A binder to this site on a BolA family transcriptional regulator from Gammaproteobacteria has to cover nonpolar helix side chains while accommodating the acidic and amide groups around them, which are costly to strip of water.

Target sequence: MNSRIDIIEQILRQELNIHELIIEDEGHLHKGHKPAKEGKMHLRISIVSDDFIDSSPIQRHQIIYSLLAEFLKDELHALSLELKTIEEMGVD

Starting nanobody (VHH): QVQLVESGGGLVQAGGSLRLSCTASGYISSMNKLAWYRQAPGKERELVAAIYRSGVTIYADSVKGRFTISRDNTKNTVSLQMDSLKPEDTAVYYCNAREKRQGPEEAPTFWGQGTQVTVSS

Here is the predicted structure of the unmutated complex.
């Protein structure tokens, strides 16, 4: 059984031409917080993909949000994205 | 080598509809992404709609609810149904396909030559 993060990674790799993918769980891993009301993840996802070529930054976010739409409904509280092409990686 | 040929453009009055079609010389079922872009005079080319292998679709906010992208692997076509057209939809519309590729090199992409859509008020 894959974790929710493993399923997200599989969706992204299946649908995008990916050169680099990093998924970090930024959820409430701290003690003392009230996680019982959430149950949802807070993820930071960094992607280097050819599918971002000829797309604006806004459109890149739309691509990811559409691919993960079901997770956004039920599994994700927040999603932070860094979306680049190979030409853009490491330079800035 | 994949060649893409658009058709269905033309002149239409505001509020009207057009259906664009793009026929590929290669089999489109193997493409990672099929898309329609548009470019108005003096503006940058922008993504209008895309459809991925799984059937997931993406639309520019300016066309959501009015435009519908679809693919027909049997006819080897990708289509854009454009309803409730507005003068600001006037542009050259381009069909685009991107292959799925493993490895460090950029995945190949292919472009049609474009078809003009003109929406008069």
């Amino acid at each position: 059984m894959n974790s929710r993060i493993d399923i997200i990674e599989q969706i992204l790799r299946q649908e995008l031409n990916i050169h680099e993918l990093i998924i970090e769980d930024e959820g409430h891993l701290h003690k003392g917080h009230k996680p019982a009301k959430e149950g949802k993840m807070h993820l930071r996802i960094s992607i280097v993909s050819d599918d971002f070529i000829d797309s604006s930054p806004i459109q890149r976010h739309q691509i990811i949000y559409s691919l993960l739409a079901e997770f956004l409904k039920d599994e994700l509280h927040a999603l932070s994205l860094e979306l680049k092409t190979i030409e853009e990686m490491g330079v800035d | 080598q994949v060649q893409l040929v658009e058709s269905g453009g033309g002149l239409v009055q505001a509020g009207g509809s057009l259906r664009l079609s793009c026929t590929a010389s290669g089999y489109i079922s193997s493409m990672n992404k099929l898309a329609w872009y548009r470019q108005a005079p003096g503006k940058e080319r922008e993504l209008v709609a895309a459809i991925y292998r799984s059937g997931v679709t993406i639309y520019a906010d300016s066309v959501k609810g009015r435009f519908t992208i679809s693919r027909d692997n049997t006819k080897n076509t990708v289509s854009l149904q454009m309803d409730s057209l507005k003068p600001e939809d006037t542009a050259v519309y381009y069909c685009n396909a991107r292959e799925k590729r493993q490895g460090p090199e950029e995945a190949p992409t292919f472009w049609g030559q474009g078809t003009q859509v003109t929406v008069s008020s």

Numbering runs sequentially along each chain, not by an antibody scheme, and all mutations are in the binder. However plausible, the structures and binding effects described here were computed, not measured.

The first design was p.Val56Ile + p.Glu106Leu. In CDR2, Val56 had rested on target Ser66 and Leu67; in CDR3, Glu106 had lain against target Asp50 and Ile53. The design was predicted to bind better and became the current lead. Ile56 also reached target Ile63, Leu106 kept only the Asp50 contact, and binder Lys33 and Tyr37 gained hydrogen bonds to the acidic loop. Fuller helix coverage or reduced charge repulsion could have been responsible.

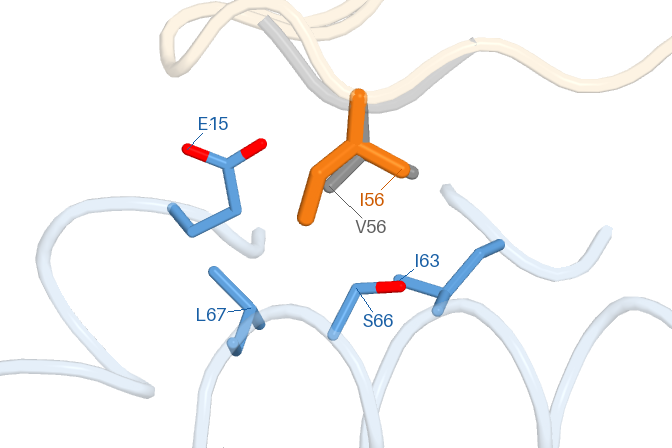
Mutation p.Val56Ile near target Ile63, Ser66 and Leu67, with the old side chain overlaid in gray, the new one orange and target residues blue. Each close-up shows one of several predicted models, with close polar atoms joined by dashes; the text counts only contacts that most of the models share.

In CDR1, p.Asn32Asp replaced an amide that touched target Asn17 and hydrogen-bonded to Asp51 and the Glu15 backbone. The predicted effect was strongly negative. No reliable pose emerged, possibly because aspartate cannot donate those bonds and brings negative charge to an acidic surface.

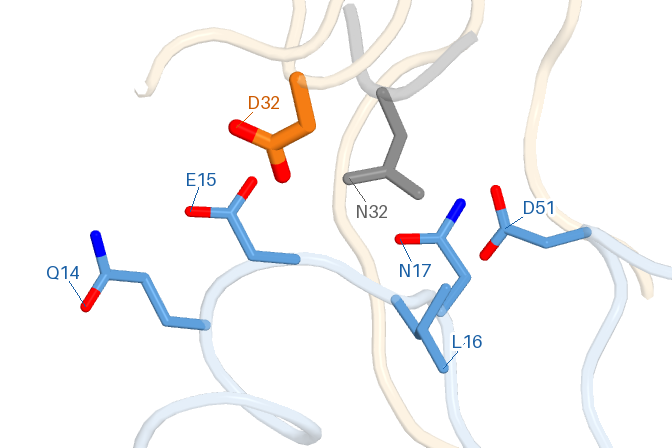
Mutation p.Asn32Asp with target Glu15, Asn17 and Asp51.

Next came p.Tyr52Val + p.Leu106Ile. Tyr52, in CDR2, had contacted target Asp51 and Ile63 and bonded to the Asp51 backbone, while Leu106 met target Asp50. Predicted binding was about unchanged, and neither mutation was kept. Val52 had no stable partner, and Ile106 shifted to target Ile86. New bonds from binder Gln102 to the target backbone may have compensated.

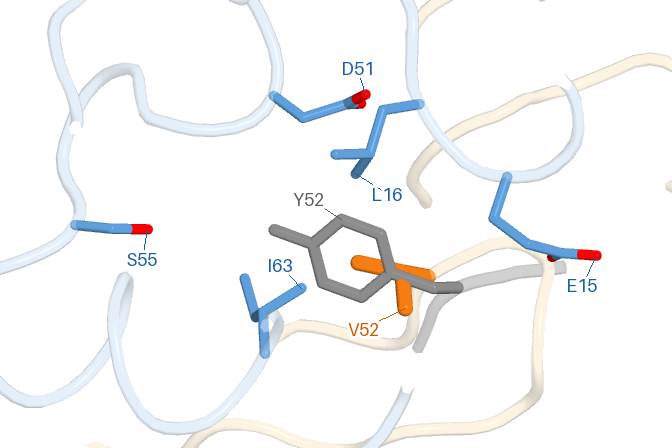
Mutation p.Tyr52Val with target Asp51 and Ile63.

The design p.Arg98Tyr + p.Arg101Thr altered CDR3 arginines that, respectively, leaned on target Asp50 and made a backbone bond to target Asn17. It was inferior by the score. Tyr98 only grazed the acidic loop and binder Ala107 lost its bond to Asp50, although Thr101 engaged Asn17 more fully. Removing positive charge near an acidic surface was a plausible cause.

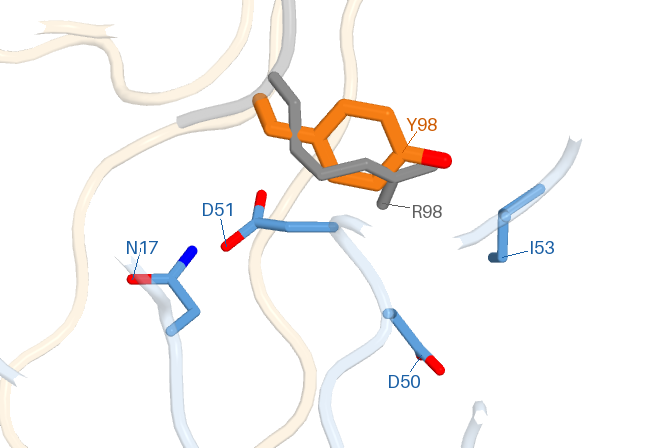
Mutation p.Arg98Tyr with target Asp50, Asp51 and Ile53.

Also in CDR3, p.Glu99Leu + p.Leu106Pro changed a glutamate whose backbone bonded to target Asn17 and the leucine on target Asp50. The predicted effect was positive, and both were carried forward. Leu99 preserved the bond, Pro106 brushed target His19 and Asp50, and binder Arg101 settled against target Asn17 and His19, bonding to the Ile18 backbone. A less acidic or stiffer loop may have helped position that arginine.

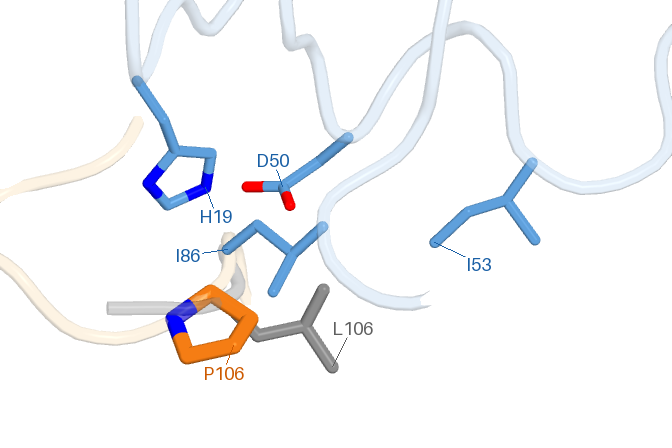
Mutation p.Leu106Pro with target His19 and Asp50.

On this lead, p.Asn32Asp again replaced the amide bonded to target Asp51 and the Glu15 backbone. The design was predicted to bind far worse. It could not be placed with confidence, suggesting that the revised CDR3 did not make up for the missing donor.

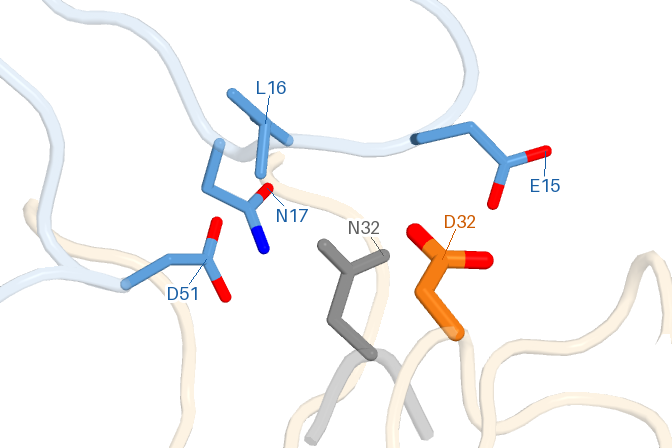
Mutation p.Asn32Asp beside target Glu15, Leu16 and Asp51.

With p.Tyr52Trp, the ring lying against target Leu16, Asp51 and Ile63, and bonded to the Asp51 backbone, was enlarged. This design was superior by the score and became the current lead. Trp52 spanned target Glu15, Asp51 and Ile63 and hydrogen-bonded to Asp51, while binder Lys100 gained a bond to the target Gln14 backbone. The indole probably suited this mixed surface by combining a broad face with a donor.

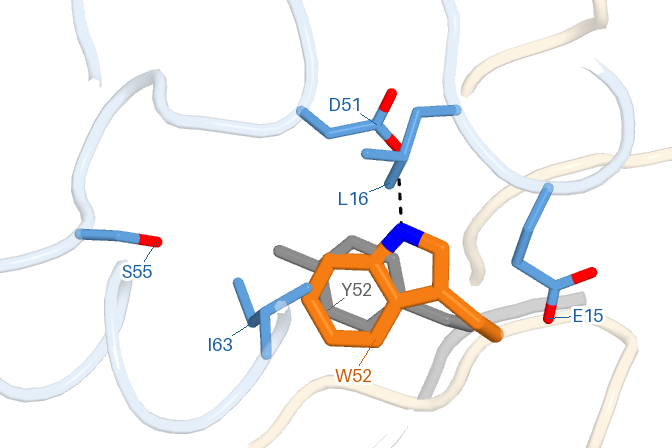
Mutation p.Tyr52Trp with target Glu15, Asp51 and Ile63.

The reversion p.Pro106Leu removed the proline that skimmed target His19 and Asp50. Its predicted effect was neutral, so proline stayed. Leu106 only lightly touched those residues and target Ile53, implying a peripheral position where proline's rigidity mattered little.

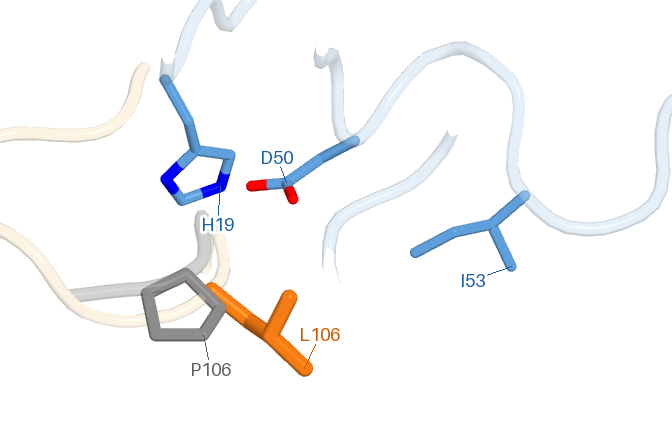
Mutation p.Pro106Leu with target His19, Asp50 and Ile53.

With Trp52 in place, p.Asn32Asp changed the binder residue still bonded to target Glu15 and Asp51. It was predicted to bind worse. Asp32 lost both bonds and made only glancing contact with target Asn17, consistent with a need for a neutral donor.

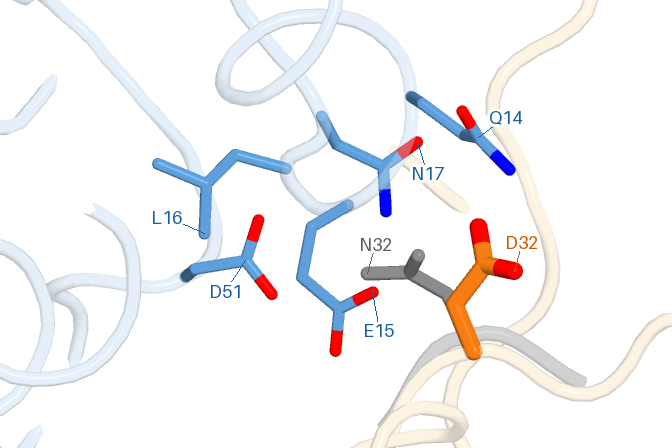
Mutation p.Asn32Asp near target Glu15, Asn17 and Asp51.

The pair p.Asn32Asp + p.Trp52Leu replaced both that amide and the indole covering target Glu15, Asp51 and Ile63. It was far inferior by the score. Asp32 bonded to target Asn17 but sat near the like charge of Asp51, and Leu52 retained only the Ile63 contact. Repulsion probably compounded the loss of donors to Asp51.

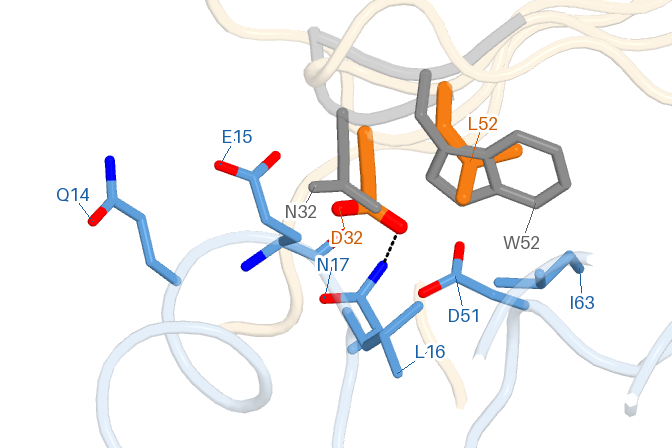
Mutations p.Asn32Asp + p.Trp52Leu with target Asn17, Asp51 and Ile63.

Alone, p.Trp52Leu took the same indole away from target Glu15, Asp51 and Ile63. The design was predicted to bind about equally well, and tryptophan was retained. Leu52 touched only target Glu15, but binder Asn32 and Lys33 made additional contacts, perhaps offsetting the loss. This pointed to Asp32, alone or in combination, as the liability in the preceding pair.

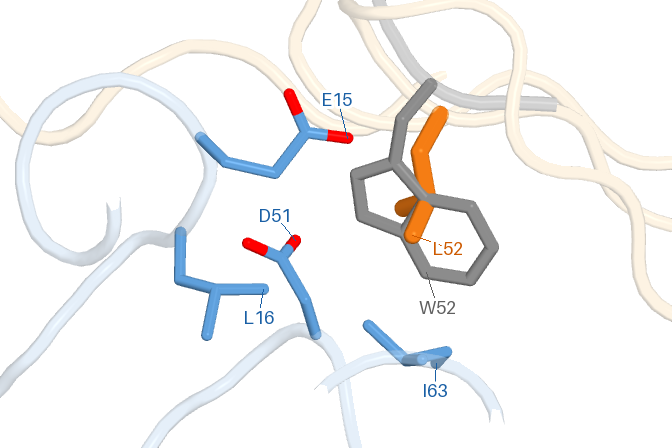
Mutation p.Trp52Leu with target Glu15, Asp51 and Ile63.

In p.Asn32Asp + p.Lys100Arg, the amide bridging target Glu15 and Asp51 changed along with a CDR3 lysine bonded to the backbones of target Arg13, Gln14 and Leu16. The predicted effect was negative. Arg100 reproduced the lysine's bonds, whereas Asp32 bonded only to target Asn17, so the broken bridge was the more visible explanation.

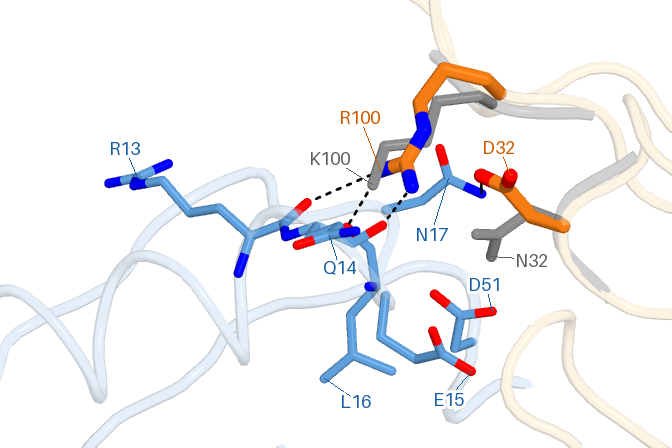
Mutations p.Asn32Asp + p.Lys100Arg with target Arg13 through Asn17 and Asp51.

Another design, p.Asn32Asp + p.Ile58Leu, altered the same bridge and a CDR2 isoleucine resting on target Gln59 and Ile63. It was predicted to bind worse. Asp32 again turned to target Asn17; Leu58 added target Gln62, but binder Tyr59 lost its backbone bond to Gln59. The aspartate could account for the decline, leaving leucine's own effect unresolved.

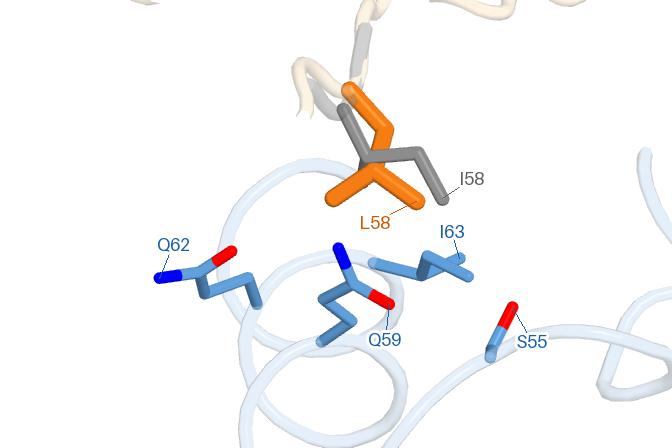
Mutation p.Ile58Leu with target Gln59, Gln62 and Ile63.

The reversion p.Leu99Glu affected a residue that met target Asn17 through its backbone. It was about level by the score and was not adopted. That bond persisted, as expected of a main-chain interaction. Binder Arg101 lost its added contacts with target Asn17, Ile18 and His19, suggesting that these were dispensable or offset by gains at binder Lys33 and Pro106.

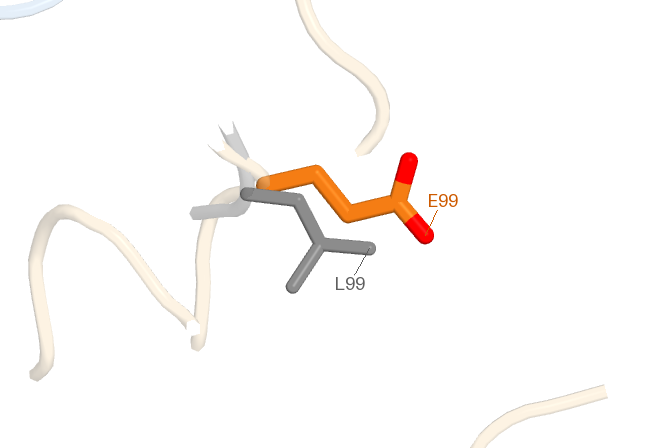
Mutation p.Leu99Glu, with no target residue near enough to draw.

In p.Gly55Ile + p.Lys100Arg, a CDR2 glycine without a steady partner changed alongside the lysine bonded to target Arg13, Gln14 and Leu16. The design was inferior by the score. Ile55 found no partner and Arg100 kept the bonds, so the contacts did not explain the result.

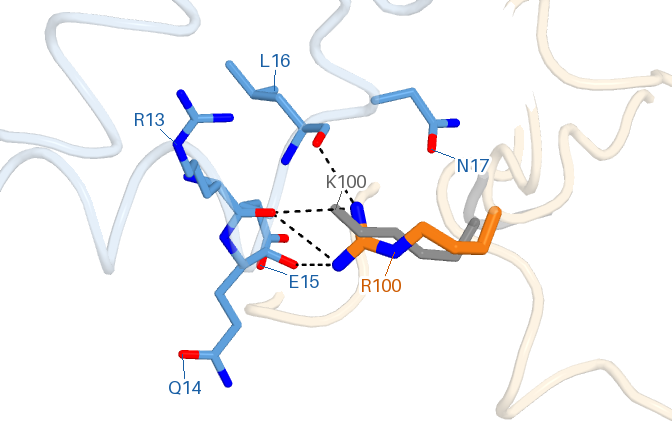
Mutation p.Lys100Arg with target Arg13, Gln14 and Leu16.

The CDR2 design p.Arg53His + p.Ile56Val replaced an arginine grazing target Glu15 and the isoleucine on target Ile63, Ser66 and Leu67. Predicted binding hardly moved, and the current lead stood. Both new residues preserved those contacts, suggesting that valine could suffice in this setting.

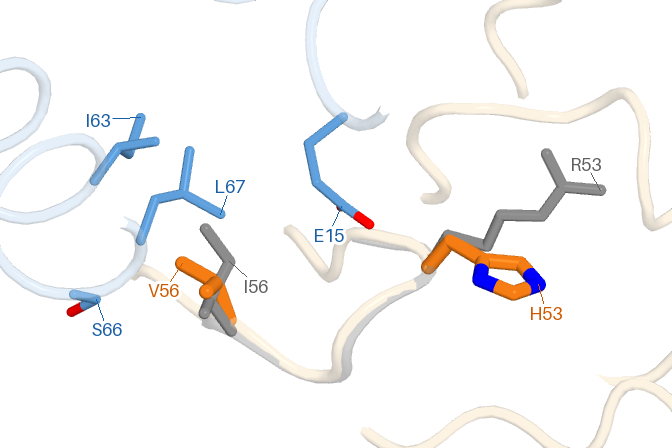
Mutations p.Arg53His + p.Ile56Val with target Glu15, Ile63, Ser66 and Leu67.

With p.Trp52Tyr + p.Ile56Val, that isoleucine and the indole on target Glu15, Asp51 and Ile63 both reverted. The predicted effect was large and negative. Tyr52 touched target Leu16, Asp51 and Ile63 without a hydrogen bond, and Val56 no longer reached Ile63. Since each position had tolerated a substitution in other designs, the two may support each other around their shared contact.

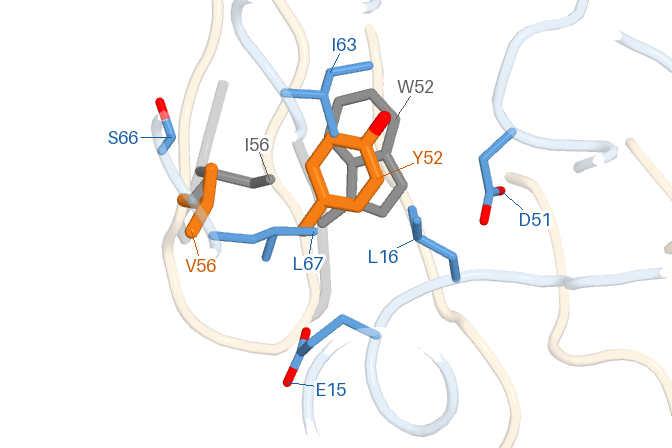
Mutations p.Trp52Tyr + p.Ile56Val with target Asp51, Ile63, Ser66 and Leu67.

The best design overall carried p.Tyr52Trp + p.Val56Ile + p.Glu99Leu + p.Glu106Pro. It was predicted to bind far better than the starting nanobody, with a confidently modelled interface.

Final sequence: QVQLVESGGGLVQAGGSLRLSCTASGYISSMNKLAWYRQAPGKERELVAAIWRSGITIYADSVKGRFTISRDNTKNTVSLQMDSLKPEDTAVYYCNARLKRQGPEPAPTFWGQGTQVTVSS

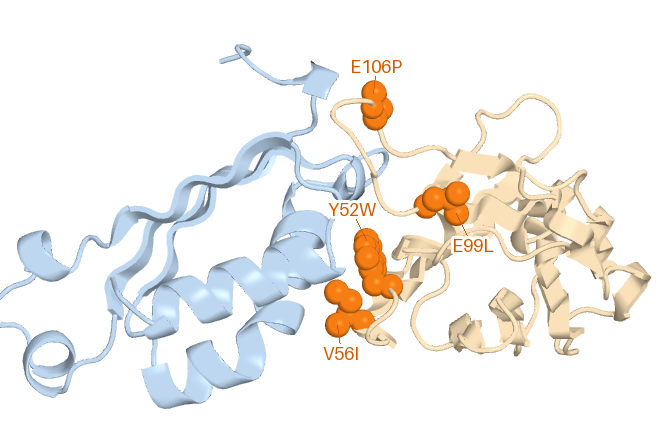
The final complex, with the target pale blue, the binder pale orange and side chains that differ from the start as orange spheres.

For this target, the predictions favored hydrogen-bond donors facing the acidic groups and nonpolar cover over the helix. At binder position 32 they preferred asparagine, bridging target Glu15 and Asp51; every design with aspartate there fared worse. Binder Trp52, Ile56 and Ile58 surrounded target Ile63, with leucine tolerated at 52 while Asn32 remained. Binder Lys33, Tyr37, Arg98 and Ala107 engaged the acidic loop, Lys100 bonded to target backbone, and the main chain at binder positions 99 and 101 held target Asn17. Side chains at binder positions 99 and 106 were more forgiving. Besides Asp32, the predictions argued against three paired changes: removing Arg98 and Arg101, combining Ile55 with Arg100, and restoring Tyr52 with Val56.